Nanobody substitutions at the helical face of a RelE/StbE family toxin

A lone tryptophan, the only one in the protein, sits among the acidic and hydrophobic side chains of a largely helical site on our target, the addiction module RelE/StbE family toxin from Dielma fastidiosa. The binder is a nanobody, numbered sequentially along its chain. Nothing here is measured: the structures are computed, and each effect on binding is a judgment drawn from the modelled interface.

Target sequence: MNYNLHYSPESFRDLEEIWSYIALELCNNEAADKMLDAIMNEIDKLIDFPNMGAALANIINIETNYRYIISDNYMIFYRIEQTDIYIDRILYTRRDYVHILFK

Starting nanobody: QVQLQESGGGLVQPGGSLRLSCAASGDVSGIFSIGWYRQSPGKQRELVATIYRLGNTYHVYSVKGRFTISRENAKNAWYLQMNSLKPEDTGVYYCHALLLLMQESWGQGTQVTVSS

Structure prediction before any mutation:
């Protein structure tokens, strides 16, 4: 069964912020490109392995259908709805993602 | 912006091969990734393979080992080599570019028909 991937507008802005931080603040375009390659490659694997991430409900006290995968220092939060995979946010692991996801 | 043109589609028998080409023009320096997507009749457009800016690739399971995405930097061209074609590979194949700043561009599509 083939799944379809959908990036939210927020997740695209998250990717842009990640690239800009590494490329411009840390002055390292090559590292910025490598980080985006890695994140997007991990996300694409969800098409074949939609349940490879962990259930967010296992680590927080909120009933939710969010799942997540980790690429380096970033958590990728997604949901599965039938054959559709929605990438909701891509956030640095030490951010308050509970507030961001459930506000 | 970036314009994409696909070519190389056609009618082929099961087990045959085709090579699709995607030529990019315009401001190609911003291309972060190129993907091939396909759309079968009555279905949604689905990813087939992606090649990222630094050359890493991903092929979906249904085509892994049969299809290979590649690029030719000198020509701003990307390719999908399709071997061991099956009737279920039939569809319209689209080239897709994702640019930095999260802009995207699509080609018009090229028909691939695998039939005896």
């Amino acid at each position: 069964m083939n799944y379809n991937l959908h990036y939210s507008p927020e997740s695209f802005r998250d990717l842009e912020e990640i690239w800009s931080y590494i490329a411009l603040e840390l002055c390292n375009n090559e590292a910025a490109d490598k980080m985006l390659d890695a994140i997007m490659n991990e996300i694409d694997k969800l098409i074949d392995f939609p349940n490879m991430g962990a259930a967010l409900a296992n680590i927080i006290n909120i009933e939710t259908n969010y799942r997540y995968i980790i690429s380096d220092n970033y958590m990728i939060f997604y949901r599965i709805e039938q054959t559709d995979i929605y990438i909701d946010r891509i956030l640095y692991t030490r951010r308050d993602y509970v507030h961001i996801l459930f506000k | 912006q970036v314009q994409l043109q696909e070519s190389g589609g056609g009618l082929v028998q099961p087990g045959g091969s085709l090579r699709l080409s995607c030529a990019a023009s315009g401001d190609v320096s911003g291309i972060f990734s190129i993907g091939w997507y396909r759309q079968s009749p009555g279905k949604q457009r689905e990813l087939v393979a992606t090649i990222y800016r630094l050359g890493n690739t991903y092929h979906v399971y249904s085509v892994k080992g049969r299809f290979t995405i590649s690029r030719e930097n000198a020509k701003n061209a990307w390719y999908l080599q399709m071997n061991s074609l099956k009737p279920e590979d039939t569809g319209v194949y689209y080239c897709h570019a994702l640019l930095l700043l999260m802009q995207e561009s699509w080609g018009q599509g090229t028909q691939v028909t695998v039939s005896s």

In the starting model, the binder's CDR2 lies along the target's helical stretch from D33 to D48, with F32 of CDR1 beside it on target L36 and D37. CDR3 reaches the target's F12, L15, E16, M40 and that tryptophan, W19. The framework adds contacts with target N2, N4, I47 and D48. Each round alters the best design so far and is compared with it.

Round 1. Y58H in CDR2 comes with M102L in CDR3, and predicted affinity falls sharply. The binder's Y58 lies against target D44 and K45 and hydrogen bonds to D48, while its M102 rests on target F12 and L15. The variant cannot be placed reliably, so there are no new contacts to read. Histidine may be too short to reproduce the tyrosine's bond, but the pair does not separate the two effects.

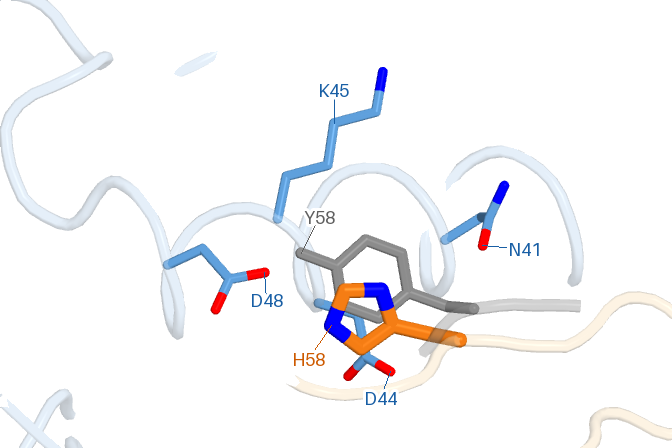
Y58H beside target N41, D44, K45 and D48, with the old side chain in gray, the new one in orange and target residues in blue. Here and below, any dashes link polar atoms that lie close in one sampled model; the text goes by what most predictions agree on, which may be fewer bonds.

Round 2. With Y58R alone, engagement with the target is expected to weaken greatly. Arginine might seem a natural partner for target D44 and D48, yet no dependable binding mode emerges. I infer that the tyrosine's shape matters here: a flat ring against target D44 and K45, holding a hydroxyl within reach of D48.

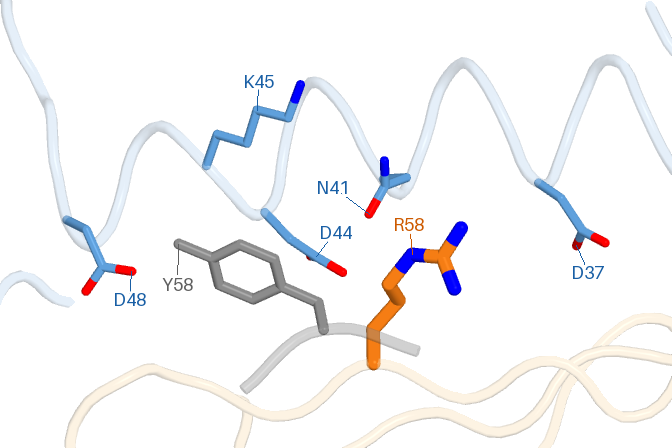
Y58R with target D37, N41, D44, K45 and D48.

Round 3. The CDR2 pair Y52L and H59N is predicted to be strongly destabilizing for binding. The binder's Y52 covers target D37, M40 and N41 and hydrogen bonds to D44. Leucine cannot make that bond, and the nanobody shifts to another pose, with L52 on target F12 and M40. Binder H59 only grazes target D48 and N59 has no lasting contact, so the tyrosine looks the likelier loss.

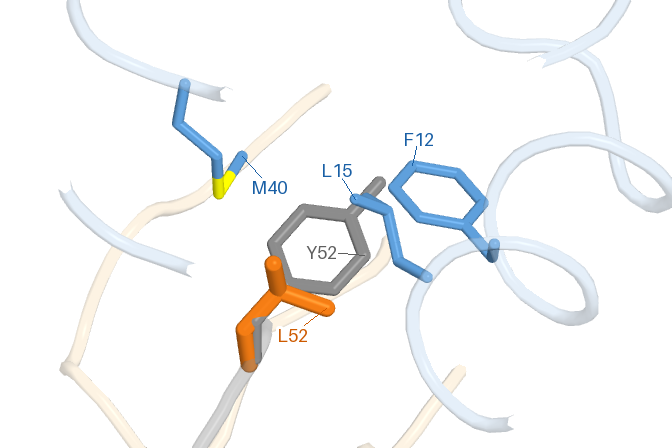
Y52L, with old and new binders superposed, near target F12, L15 and M40.

Round 4. Y52F and L54I, both in CDR2, yield a plainly looser binder in the prediction. The pose again changes. Binder F52 sits on target F12, L15 and M40, without the bond to D44. The binder's L54 had contacted target D33, K34 and D37, with a backbone hydrogen bond to D37; I54 meets D33, L36 and D37 and lacks that bond. The tyrosine hydroxyl may help hold the loop in register, though the branched isoleucine could also contribute.

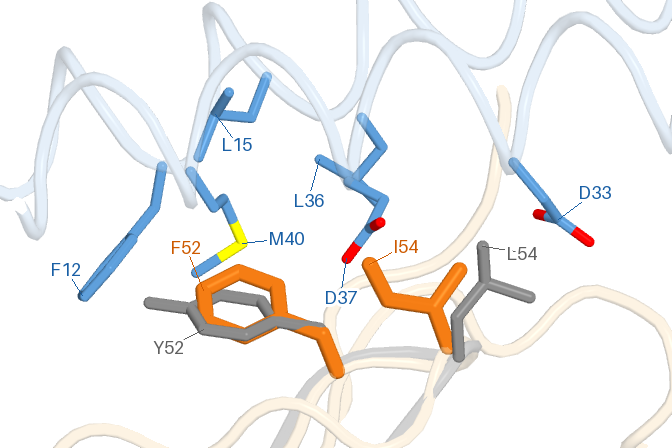
L54I and Y52F, with the binders superposed, among target F12, L15, D33, L36, D37 and M40.

Round 5. Y58K, on its own, leaves computed affinity greatly diminished. The ring on target D44 and K45 and the hydroxyl bonded to D48 are gone, and the model finds no convincing placement. As with arginine, a flexible positive side chain apparently cannot stand in for this tyrosine, even between acidic residues.

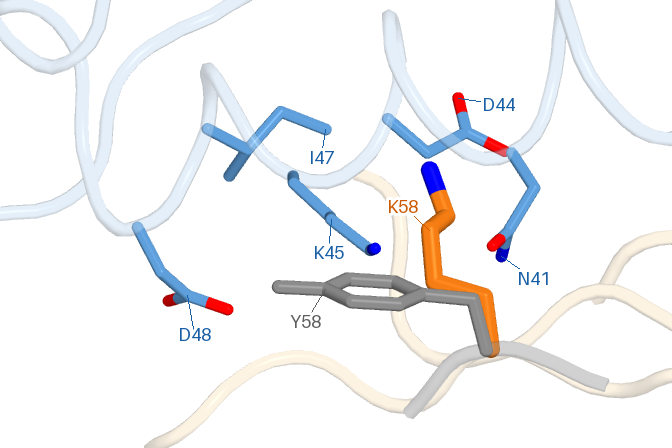
Y58K overlaid on the earlier pose, beside target N41, D44, K45, I47 and D48.

Round 6. With Y52W in CDR2 and L100K in CDR3, predicted engagement fades badly. The complex is too uncertain for its contacts to be interpreted. Tryptophan at binder 52 is bulkier and lacks the hydroxyl that can bond to target D44, while lysine at binder 100 puts a charge where leucine lay against target W19. Either could be costly.

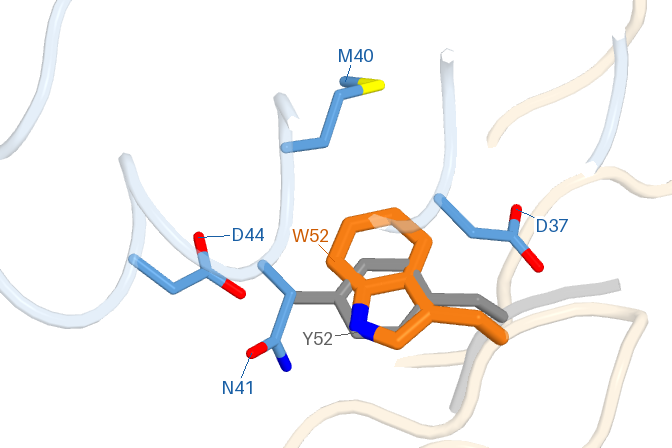
Y52W with target D37, M40, N41 and D44.

Round 7. The single CDR3 substitution L101Q is predicted to stabilize binding, and it becomes the best design so far. The binder's L101 leans on target E16, whereas Q101 only brushes it. A polar amide may suit the neighborhood of a carboxylate better than leucine does, but no new bond appears, and the contacts alone do not explain the gain.

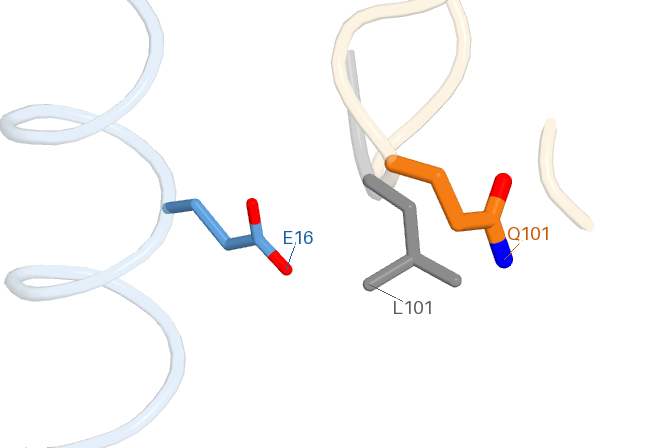
L101Q next to target E16.

Round 8. F32W in CDR1 and M102F in CDR3, added to the Q101 design, yield a tighter predicted binder, and both are carried forward. Binder F32 touches target L36, D37 and M40; W32 keeps L36 and M40, leaves D37 and reaches W19 and D33. At binder 102, phenylalanine stays on target F12 and trades L15 for E16. The binder's L98 meanwhile loses target M40. The rings plausibly cover this partly hydrophobic surface well, but neither can be credited individually.

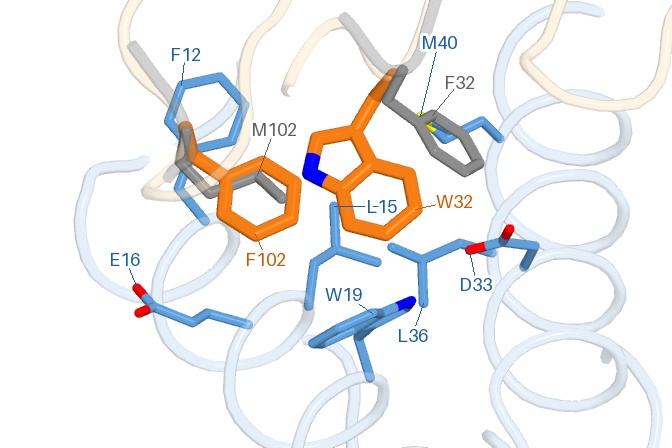
F32W and M102F among target F12, L15, E16, W19, D33, L36 and M40.

Round 9. G30R and W32L, both in CDR1, leave predicted affinity about where it was, so the round 8 design stays. Neither glycine nor arginine at binder 30 holds a contact with the target. Binder L32 gives up target W19 and D33 but retains L36 and M40, which suggests that covering this hydrophobic pair is the main job of the position.

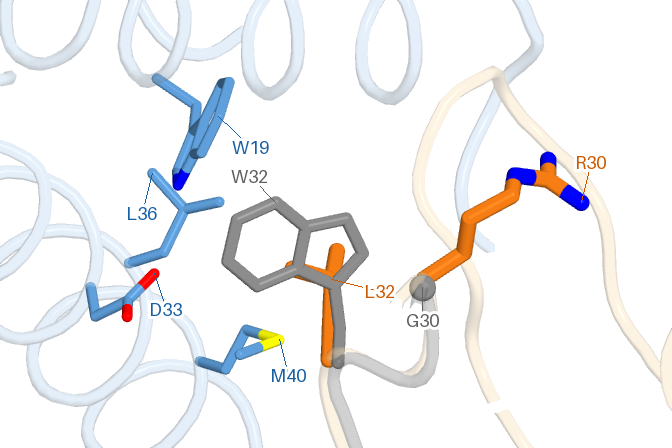
W32L and G30R, shown with target W19, D33, L36 and M40.

Round 10. With T50I and Y58V in CDR2, the modelled grip on the target weakens drastically. The binder's T50 hydrogen bonds to target D44 and its Y58 to D48, and neither new side chain can do so. No trustworthy pose remains. The result fits the earlier losses at binder 58, so it says little about position 50 itself.

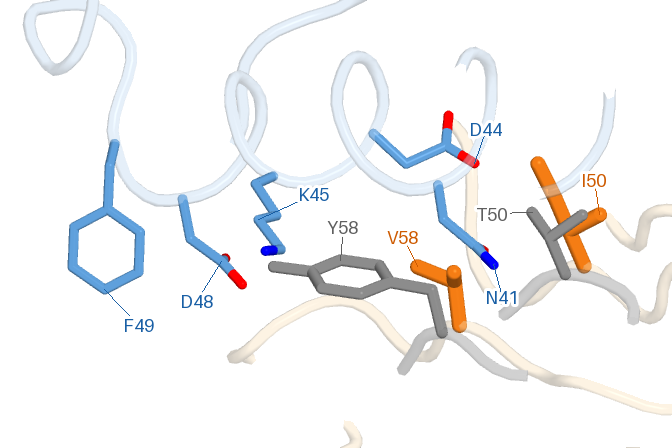
Y58V and T50I near target N41, D44, K45, D48 and F49.

Round 11. L54F together with Y58I, both in CDR2, is computed to be severely destabilizing. Binder L54 had lain on target D33, K34 and D37, and Y58 on D44 and K45, but the variant has no settled position on the target. Isoleucine offers neither a ring nor a hydroxyl for target D48. Losing the tyrosine could account for the outcome, leaving the phenylalanine's effect unknown from this pair.

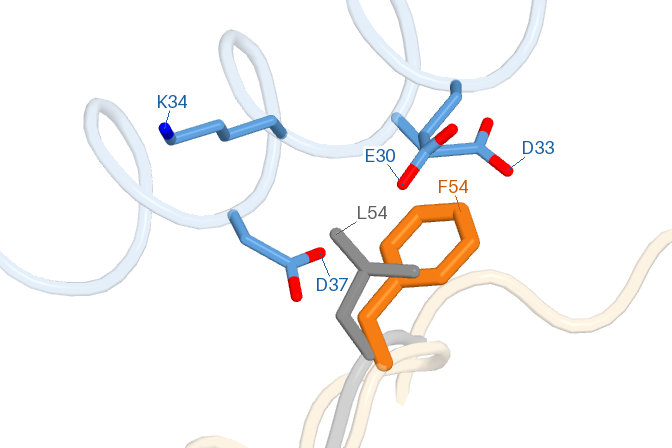
L54F overlaid on the earlier pose, with target E30, D33, K34 and D37.

Round 12. Y52G in CDR2 and F102Y in CDR3 yield a far looser binder in the model. The nanobody adopts a different pose. Glycine at binder 52 surrenders the contacts with target D37, M40, N41 and D44 and only skims F12. Binder Y102 leaves target F12 and E16 to lie against E17 and hydrogen bond to it. That new bond evidently does not make up for what is lost.

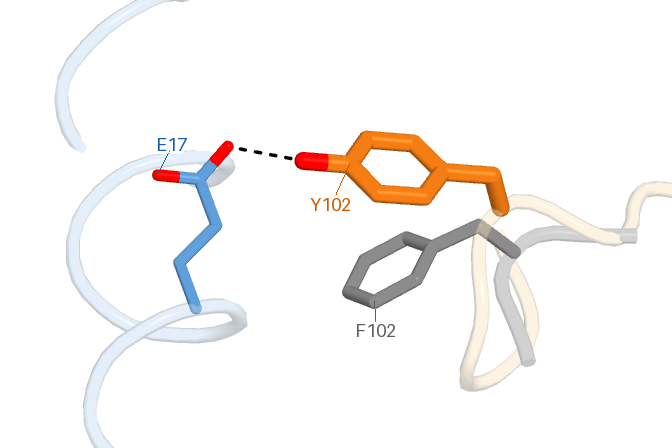
F102Y, with the binders superposed, beside target E17.

Round 13. After L54V in CDR2 and F102P in CDR3, predicted affinity is essentially retained, and the best design is unchanged. Binder V54 keeps the leucine's contacts with target D33, K34 and D37, including the backbone bond, so branching alone is unlikely to explain round 4. Binder P102 lets go of target F12 and E16, but L100 picks up L15 and E16, perhaps compensating.

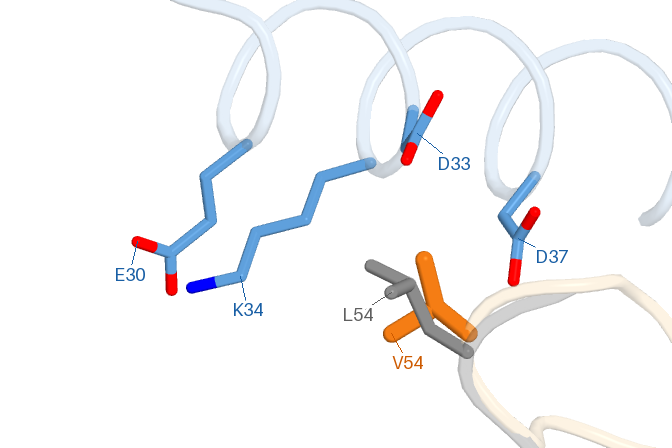
L54V with target E30, D33, K34 and D37.

Round 14. With T50D and L54F in CDR2, engagement is expected to stay about level, and neither is kept. Binder D50 replaces the hydrogen bond to target D44 with a close approach of like charges. Binder F54 preserves the leucine's contacts and adds target E30, while the backbones of binder G55 and N56 gain bonds to target D37. The binder's F102 loses target E16. Gains may offset repulsion here, and the tolerance of F54 points to Y58I as the problem in round 11.

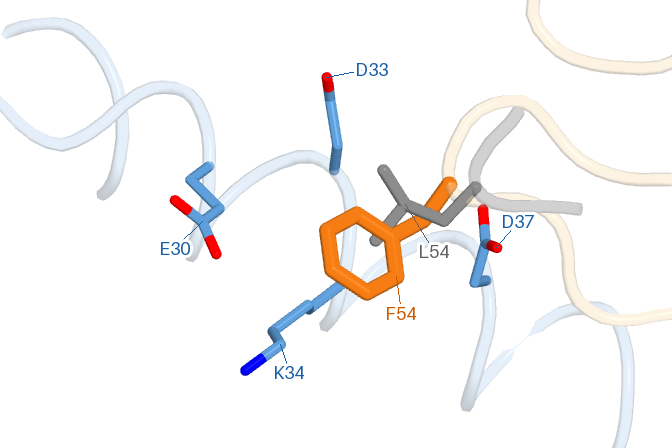
L54F against target E30, D33, K34 and D37.

Round 15. R53M in CDR2 with F102G in CDR3 is roughly neutral for predicted binding and is not adopted. The binder's R53 forms a salt bridge with target D33. Methionine loses that but stays against D33, reaches L36 and has a backbone hydrogen bond to D37. Binder G102 retains only a faint contact with target F12, while W32 gains target E16. Neither the salt bridge nor the ring at binder 102 seems indispensable.

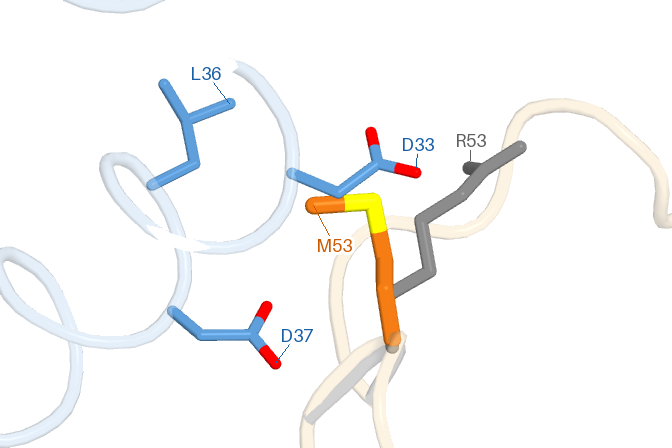
R53M with target D33, L36 and D37.

Round 16. W32L in CDR1 and N56S in CDR2 yield a binder predicted to be tighter, and both are carried forward. Binder L32 again keeps target L36 and M40 while releasing W19 and D33. Serine at binder 56, like asparagine, makes only glancing contact with target D37. Since W32L was neutral alongside G30R, the serine may be helping, but neither is tested alone and the contacts do not explain the improvement.

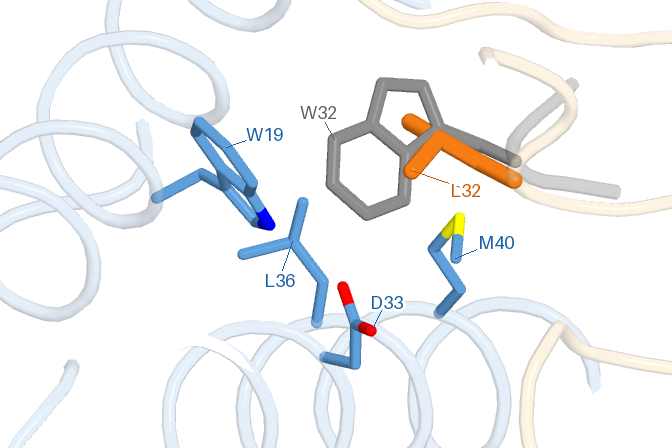
W32L with target W19, D33, L36 and M40.

Round 17. Y52E and Y58H, both in CDR2, send predicted affinity far below that of the round 16 design. The tyrosines bonded to target D44 and D48 are removed together, and no credible pose is found. Glutamate at binder 52 would also bring negative charge toward target D37 and D44, although the lost rings and hydroxyls may be explanation enough.

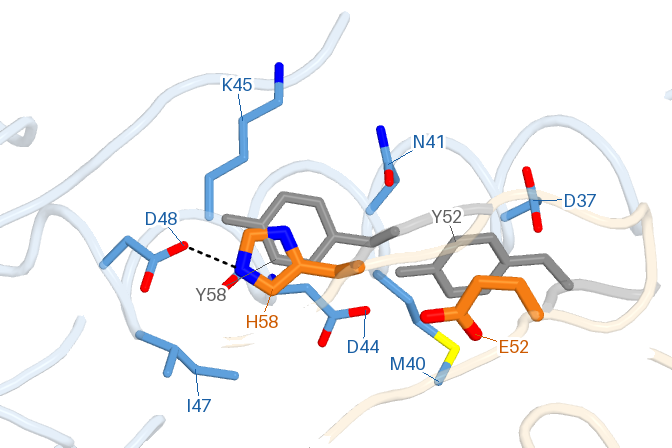
Y52E and Y58H among target D37, M40, N41, D44, K45, I47 and D48.

The best design overall is the one from round 16, which differs from the start by F32L, N56S, L101Q and M102F. Its predicted binding is far better than the starting nanobody's, and its interface is modelled with confidence.

Final nanobody: QVQLQESGGGLVQPGGSLRLSCAASGDVSGILSIGWYRQSPGKQRELVATIYRLGSTYHVYSVKGRFTISRENAKNAWYLQMNSLKPEDTGVYYCHALLLQFQESWGQGTQVTVSS

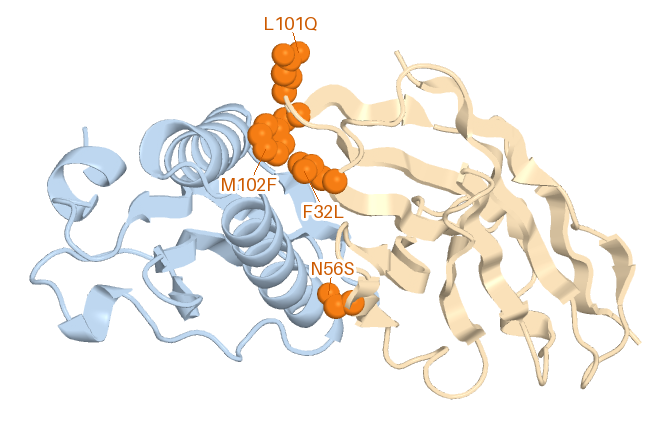
The whole final complex, with the target in pale blue, the binder in pale orange and the side chains that differ from the start as orange spheres.

What the predictions favor against this target is, above all, tyrosine at binder positions 52 and 58. Y52 covers target D37, M40 and N41 and bonds to D44, while Y58 lies on D44 and K45 and bonds to D48. Every variant lacking either fares worse, though only position 58 is tested alone. Around them, binder T50 bonds to target D44, the backbones of R53 and L54 bond to D37, and the framework supplies Q44 to target N4, L47 to target D44 and I47, and the Y61 backbone to target D48.

Elsewhere the predictions allow more freedom. Binder 32 suits a hydrophobic side chain over target L36 and M40, and leucine is enough. Binder 54 accepts leucine, valine or phenylalanine in designs that keep its backbone bond, and 53 accepts methionine as well as arginine. In CDR3, the best design puts L100 on target W19 and both L98 and F102 on target F12, although position 102 can shrink in some combinations. Glutamine is preferred to leucine at binder 101. The things to avoid are trading a CDR2 tyrosine for a positive charge simply because the surface is acidic, and stripping away the ring and hydroxyl that appear to hold the nanobody in place.